# Nanobody substitutions against a BLUF domain protein

The target is a BLUF domain-containing protein from Flavobacteriaceae.

Target sequence: MKCVLYISKALKSFRTDDLKHLSTTSTINNQKKGISGYLYFENNCFLQYMEGEANIIDEMVDKISHDERHELLALIEKKDLTKRRFPDWGMKNIAELMFNNSTIETTIIQTMSIFGENHLNISKNTQDELFKLMDDLAKVSQKA

Starting nanobody, numbered sequentially: EVQLVESGGGLVQAGGSLRLSCVASGITLGFFRTAWYRQPPGNERDWVATIGYKSTKYADSVKGRFTVSRDNAKNTLYLQMNSLEPEDTATYYCWDGRHDIWGQGTLVTVSS

Modelled complex:
């Protein structure tokens, strides 16, 4: 299996109802394809984590890379994933509002945005730390 | 400084071939969306080809004749143009989607 973690900038506005519909639809579609993961939205920026069979993940990332509704800012990946972080989830609920704030998601977005905005590659050590944050996020995000 | 610099344009006979290069500096092209556009004389800028994470996409007018590719070791985007027609005459521009930056362009003139 393979995993990917990316952030992207939305090129259009999303309302709360649009984000809830997206989360529900993505959960159903991802389960059909054997994809599990996590989706978060804050300040016009998507954070998405996906895990599954390598060919399916590559197809999904390629499709997203051609989608003009948003622009990829930073992406990290890890091959040879042996254990899913989100085995029961196709998509986490999306929160744009302050009361749904999570320090983990905000830290990931801020870290990856710094590299994307400054035209920098994300070092291996930083990639490992970002995936450790995804481990922590999986632990705290057990009920939806 | 972030720059995209196109090269390889010139005058070519109809049916001929050219290879355009776009060298990026100050950024890494990587796996991110990058594209070629062209502006025919007196016209608006038109999309030609895009390379994303893995796959490529082409405008109908160039499909089968043009090939976009990327060499990350050289941080360079390429456009191979075959079977050139006079209608392909334009200034060709490189575009980086992540930063929304453009090159200065390289002129291609296809004569009958």
């Amino acid at each position: 299996m393979k995993c990917v973690l990316y952030i992207s900038k939305a090129l259009k506005s999303f309302r709360t109802d649009d984000l809830k519909h997206l989360s529900t639809t993505s959960t159903i579609n991802n389960q059909k394809k054997g994809i599990s993961g996590y989706l978060y939205f804050e300040n016009n920026c998507f954070l998405q984590y996906m895990e599954g069979e390598a060919n399916i993940i590559d197809e999904m990332v390629d499709k997203i890379s051609h989608d003009e509704r948003h622009e990829l800012l930073a992406l990290i990946e890890k091959k040879d994933l042996t254990k899913r972080r989100f085995p029961d989830w196709g998509m986490k609920n999306i929160a744009e509002l302050m009361f749904n704030n999570s320090t983990i998601e905000t830290t990931i977005i801020q870290t990856m945005s710094i590299f994307g905005e400054n035209h920098l590659n994300i070092s291996k050590n930083t990639q490992d730390e970002l995936f450790k944050l995804m481990d922590d996020l999986a632990k705290v995000s057990q009920k939806a | 400084e972030v720059q995209l610099v196109e090269s390889g344009g010139g005058l070519v006979q109809a049916g001929g071939s050219l290879r355009l290069s776009c060298v990026a500096s100050g950024i890494t092209l990587g796996f991110f969306r990058t594209a070629w556009y062209r502006q025919p004389p007196g016209n608006e800028r038109d999309w030609v080809a895009t390379i994303g994470y893995k796959s490529t996409k082409y405008a109908d007018s160039v499909k089968g004749r043009f090939t976009v590719s990327r060499d990350n070791a050289k941080n360079t985007l390429y456009l191979q143009m075959n079977s050139l027609e006079p209608e392909d005459t334009a200034t060709y521009y490189c575009w980086d989607g992540r930063h929304d930056i453009w090159g200065q362009g390289t002129l291609v003139t296809v004569s009958s």

All structures here, and all verdicts on whether a change helps, hurts or preserves binding, are computed rather than measured.

## Across the three CDR loops

Problem: In the nanobody's CDR2, Y53 hydrogen-bonds to target K2, E77 and S65 and packs against D58, V61 and D62, while K57 rests on target H66. What do Y53L and K57Y do together?

Solution: By the model, the variant is far less likely to bind, with no reliable pose. Losing tyrosine's ring and hydroxyl may matter, but either substitution could be responsible. Only improvements are carried forward, so the starting design remains the parent sequence.

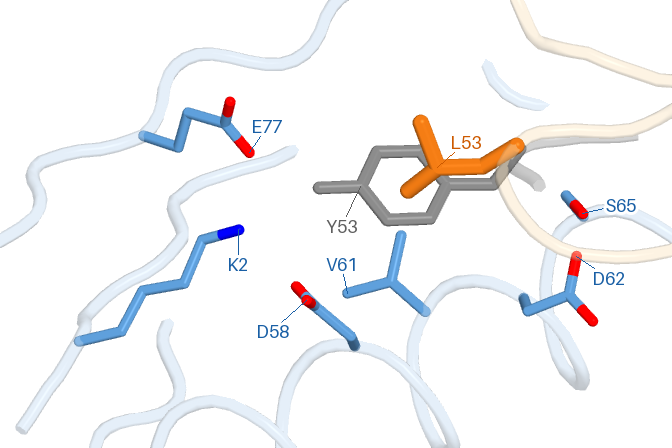
Y53L laid onto the parent pose near target K2, D58, V61 and E77, with the old side chain gray, the new one orange and target residues blue. In every panel, a dashed line is a polar contact in that particular model; the text follows the consensus of the predictions, so the two can differ.

Problem: F32 in CDR1 lies against target strand residues L72, L73 and A74. What happens with F32Y?

Solution: Binding becomes less likely in the model, and the pose changes. Y32 touches target S65 and hydrogen-bonds to E71 and the L72 backbone. The hydroxyl probably draws the ring away from its nonpolar seat.

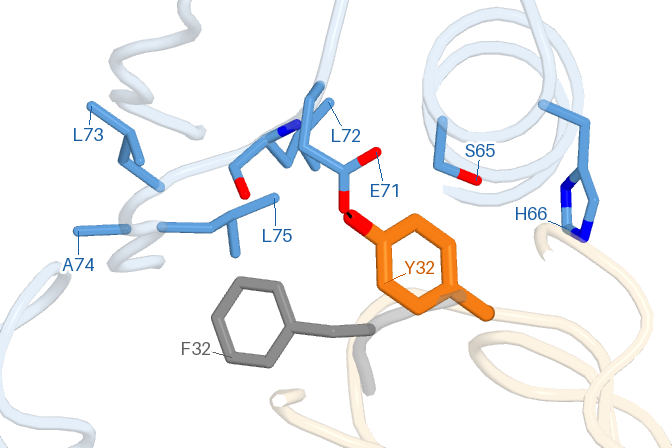
F32Y with target S65 and E71 through L75.

Problem: In CDR1, G26 grazes target H119 and T28 grazes target N121. How do G26D and T28M fare?

Solution: The model finds binding about as likely as before, so neither is kept. D26 still only brushes target H119, while M28 packs against N121. This edge seems tolerant, though the added contact brings no evident benefit.

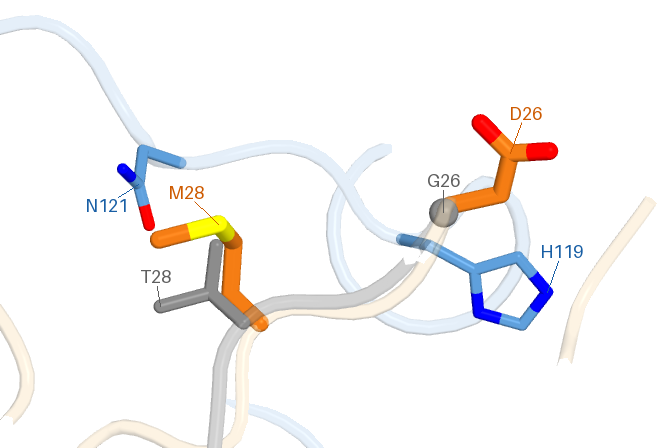
T28M and G26D beside target H119 and N121.

Problem: W95 in CDR3 has no lasting contact with the target. Does W95Y matter?

Solution: The predicted chance of binding hardly moves, and W95 stays. Y95 makes no steady contact either. Nanobody R33 and Y53 gain hydrogen bonds to target D67 and D62, and R98 trades packing on target L73 for E71. These shifts may simply balance out.

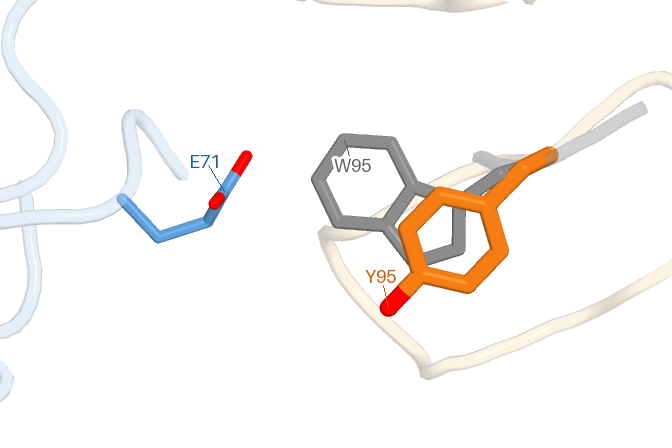
W95Y with target E71.

## CDR2 and the start of CDR1

Problem: K54 in CDR2 packs and forms a salt bridge with target D58, and its backbone hydrogen-bonds to target D62. What comes of K54F?

Solution: The model rates binding much less likely and cannot place the nanobody with confidence. A neutral, greasy ring is probably a poor replacement for a positive charge on this acidic helix.

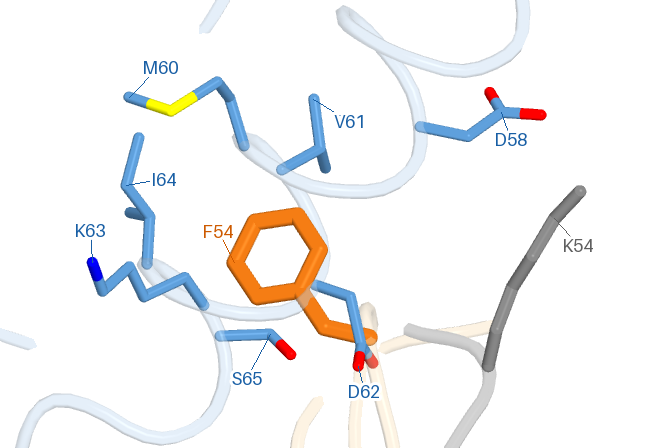
K54F laid onto the parent pose, beside target D58, V61 and D62.

Problem: I27 in CDR1 leans on target H119, and Y53 reaches target K2 and E77 with hydrogen bonds. What about I27V with Y53F?

Solution: This pair is far less likely to bind, by the model, and has no dependable pose. Both replacements tried at 53 lack the hydroxyl, which suggests it matters. Neither was tested alone, however, and the shorter valine may contribute here.

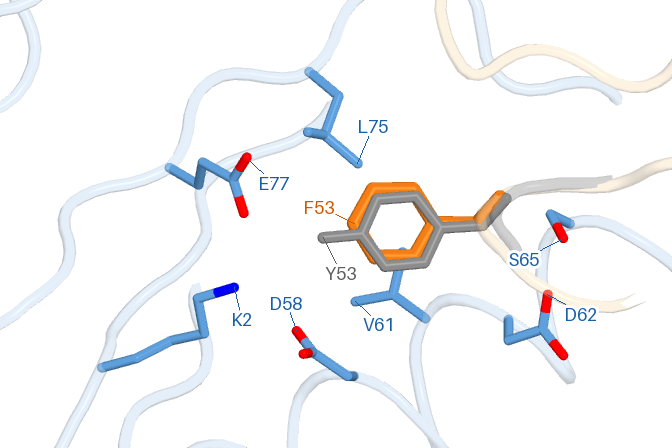
Y53F among target K2, D58, V61 and E77.

Problem: T28 only brushes target N121, and G52 in CDR2 sits lightly against target D62, S65 and H66. How does T28K with G52S compare?

Solution: The modelled likelihood of binding falls sharply, and no convincing pose emerges. Position 28 has accepted methionine, so crowding by serine at 52 is plausible, although the new lysine cannot be excluded.

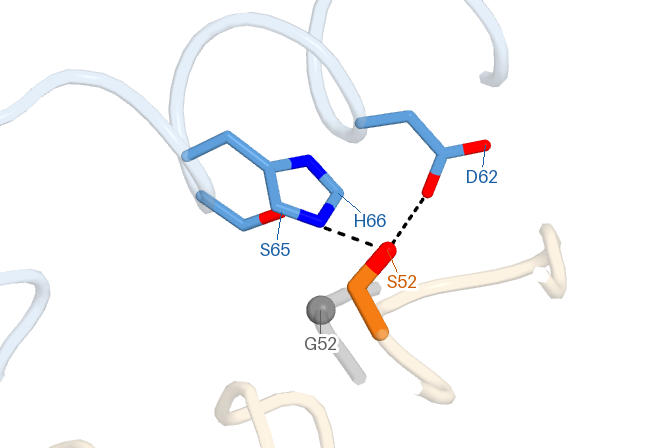
G52S facing target D62, S65 and H66.

Problem: The long K57 side chain lies against target H66. What does K57S do?

Solution: It leaves the nanobody less likely to bind in the model. S57 hardly reaches target H66, suggesting that lysine's long, flexible chain supplies useful packing.

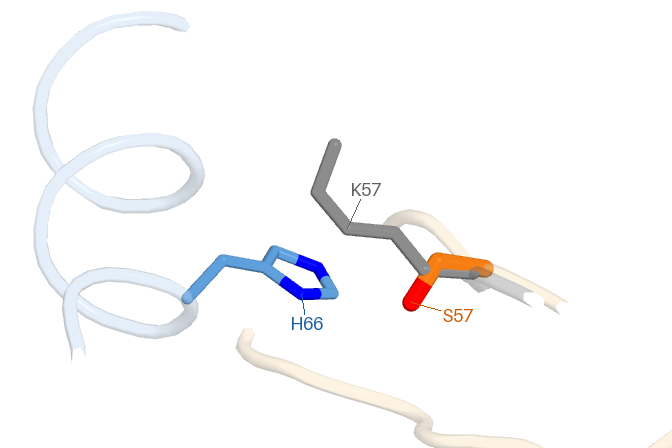
K57S next to target H66.

Problem: G26 grazes target H119, while S55 in CDR2 hydrogen-bonds to target D62 and H66 through both backbone and side chain. What follows from G26P and S55G?

Solution: Binding is predicted to be less likely. P26 has no steady contact, and G55 keeps only the backbone bond to target D62. Elsewhere, nanobody R33 loses its salt bridge to target E71, Y53 gains a bond to target D62, and R98 replaces H99 in bonding to target G116. The missing serine hydroxyl may explain the decline, but proline could also distort CDR1.

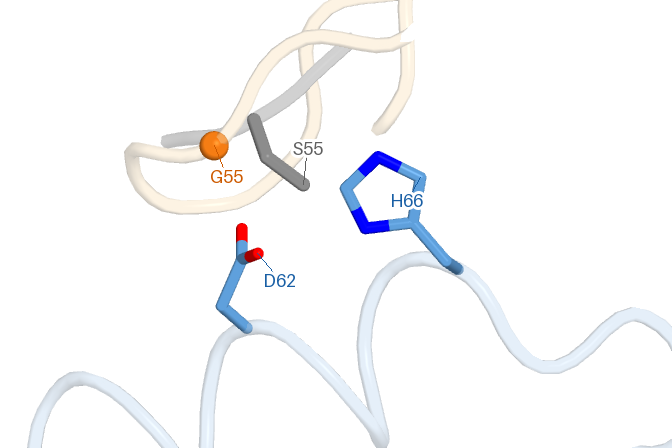
S55G with target D62 and H66.

## Along the target's E71–L73 strand

Problem: S55 bonds to target D62 and H66, and R98 in CDR3 packs on target L73 and hydrogen-bonds to its backbone. What is the effect of S55D with R98S?

Solution: The model makes this variant much less likely to bind and settles on no trustworthy pose. Aspartate may repel target D62, and serine is probably too short to reach target L73. Their effects cannot be separated.

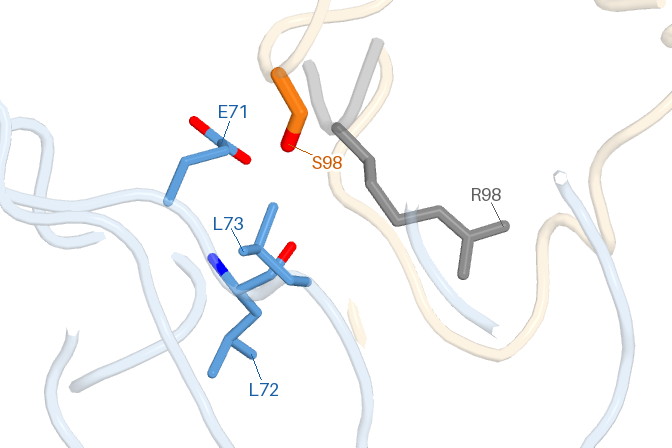
R98S laid onto the parent pose, near target E71, L72 and L73.

Problem: What if R98, with the same hold on target L73, is changed alone through R98Y?

Solution: Again, binding is far less likely by the model, with the pose uncertain. Bulk evidently is not enough. Arginine's flexible reach and hydrogen-bonding tip probably suit the strand's backbone better than tyrosine or serine does.

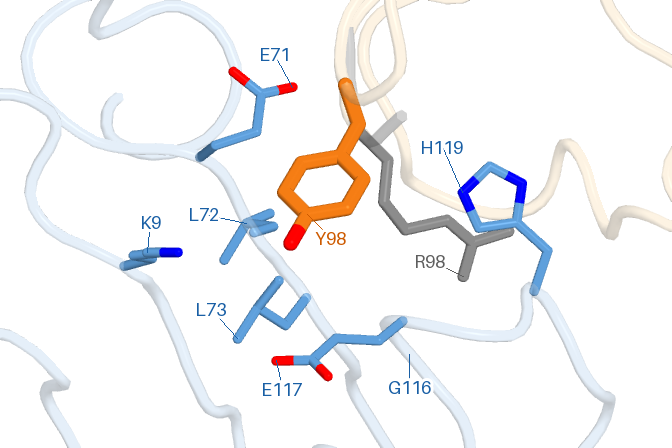
R98Y near target E71, L73, G116 and H119.

Problem: R33 in CDR1 forms a salt bridge with target E71. How does R33H fare?

Solution: The computed chance of binding drops steeply, and no reliable pose is found. Histidine is shorter and mostly uncharged, so it probably cannot sustain the bridge.

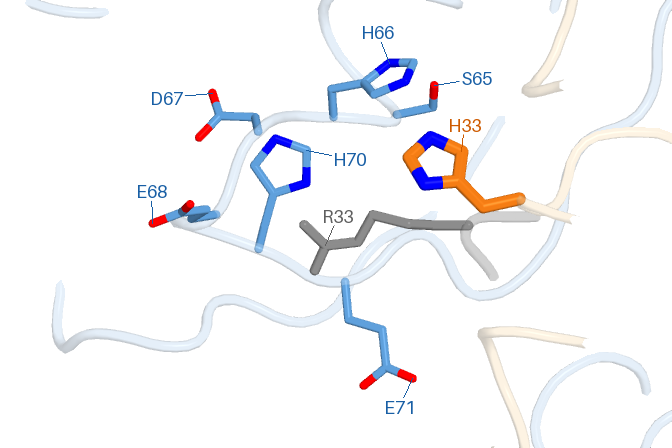
R33H near target D67, E68 and E71.

Problem: R33 pairs with target E71, and S55 with target D62 and H66. What do R33N and S55T do?

Solution: Together they make binding much less likely in the model, again without a credible pose. Asparagine, like histidine, lacks arginine's reach and charge, which could be enough to explain it. Threonine keeps a hydroxyl, but its own effect is unknown.

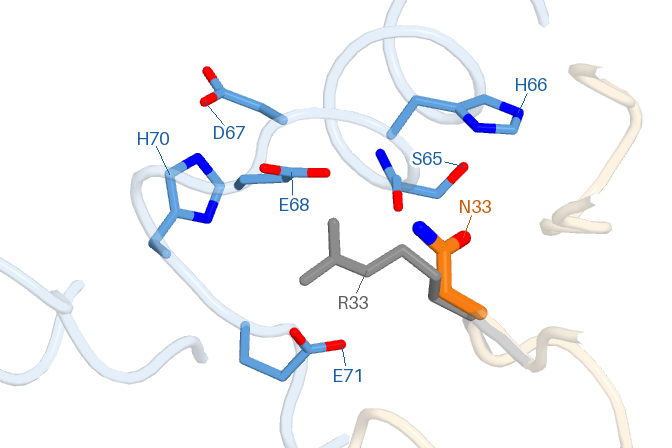
R33N laid onto the parent pose, near target D67, E68 and E71.

## The rim of the interface

Problem: F31 in CDR1 makes only glancing contact with target E77. What does F31V bring?

Solution: The variant is more likely to bind, by the model, and becomes the parent sequence. V31 has no steady target contact, but neighboring F32 now also packs on target L75. Removing a bulky ring may let F32 settle more fully against the strand.

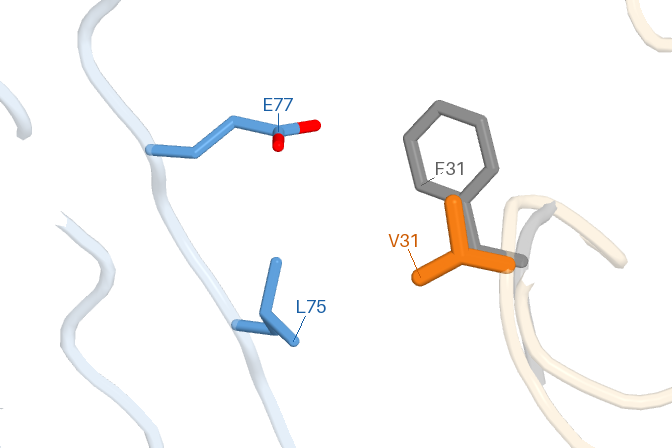
F31V near target L75 and E77.

Problem: I51 in CDR2 grazes target H66. H99 in CDR3 packs on target H119 and hydrogen-bonds to it and to the G116 backbone. How do I51L and H99S fare on the new parent sequence?

Solution: The model finds binding more likely still, and both are kept. L51 still only grazes target H66, S99 retains the packing on target H119 without either hydrogen bond, and nanobody T28 now packs on target N121. These contacts do not clearly explain the gain, and neither substitution can be credited alone.

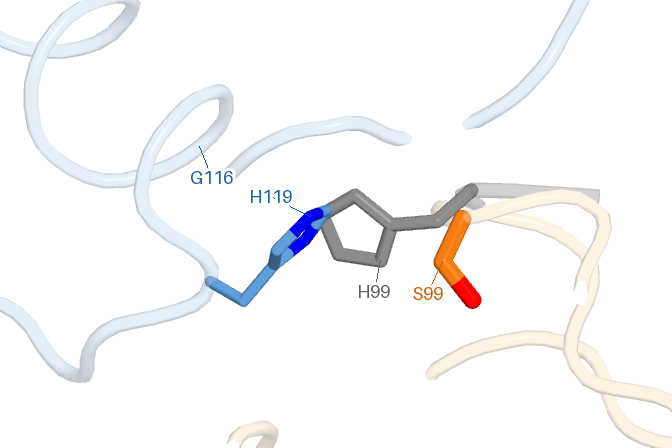
H99S beside target G116 and H119.

## What this target wants

The best design carries F31V, I51L and H99S. By the model it is far more likely to bind than the starting nanobody, though its predicted interface is only moderately confident.

Final sequence: EVQLVESGGGLVQAGGSLRLSCVASGITLGVFRTAWYRQPPGNERDWVATLGYKSTKYADSVKGRFTVSRDNAKNTLYLQMNSLEPEDTATYYCWDGRSDIWGQGTLVTVSS

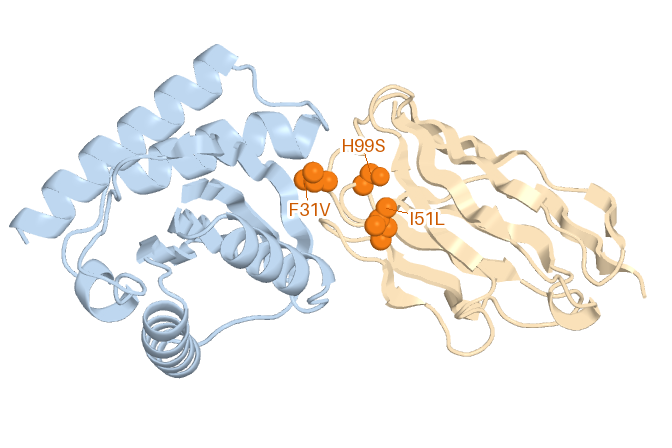
The final complex, with the target pale blue, the nanobody pale orange and side chains that differ from the start as orange spheres.

The predictions favor long, positive side chains at three nanobody positions: K54 against target D58, R33 against target E71 (and E68 in the final design), and R98 along target L73. They also favor a plain phenyl ring at 32, on target L72 through L75, and lysine's reach at 57, toward target H66.

Y53, G52 and S55 look worth keeping against the target's D58–H66 helix, offering a hydroxyl-bearing ring, minimal bulk and a small hydrogen-bonding side chain, respectively. All three were changed only in pairs, so that evidence is weaker.

The rim has more freedom, with the predictions favoring a smaller residue at 31 and the combination of L51 and S99. They argue against exchanging the key positive charges for rings, shortening K57 or adding a hydroxyl to F32, even when it makes new hydrogen bonds.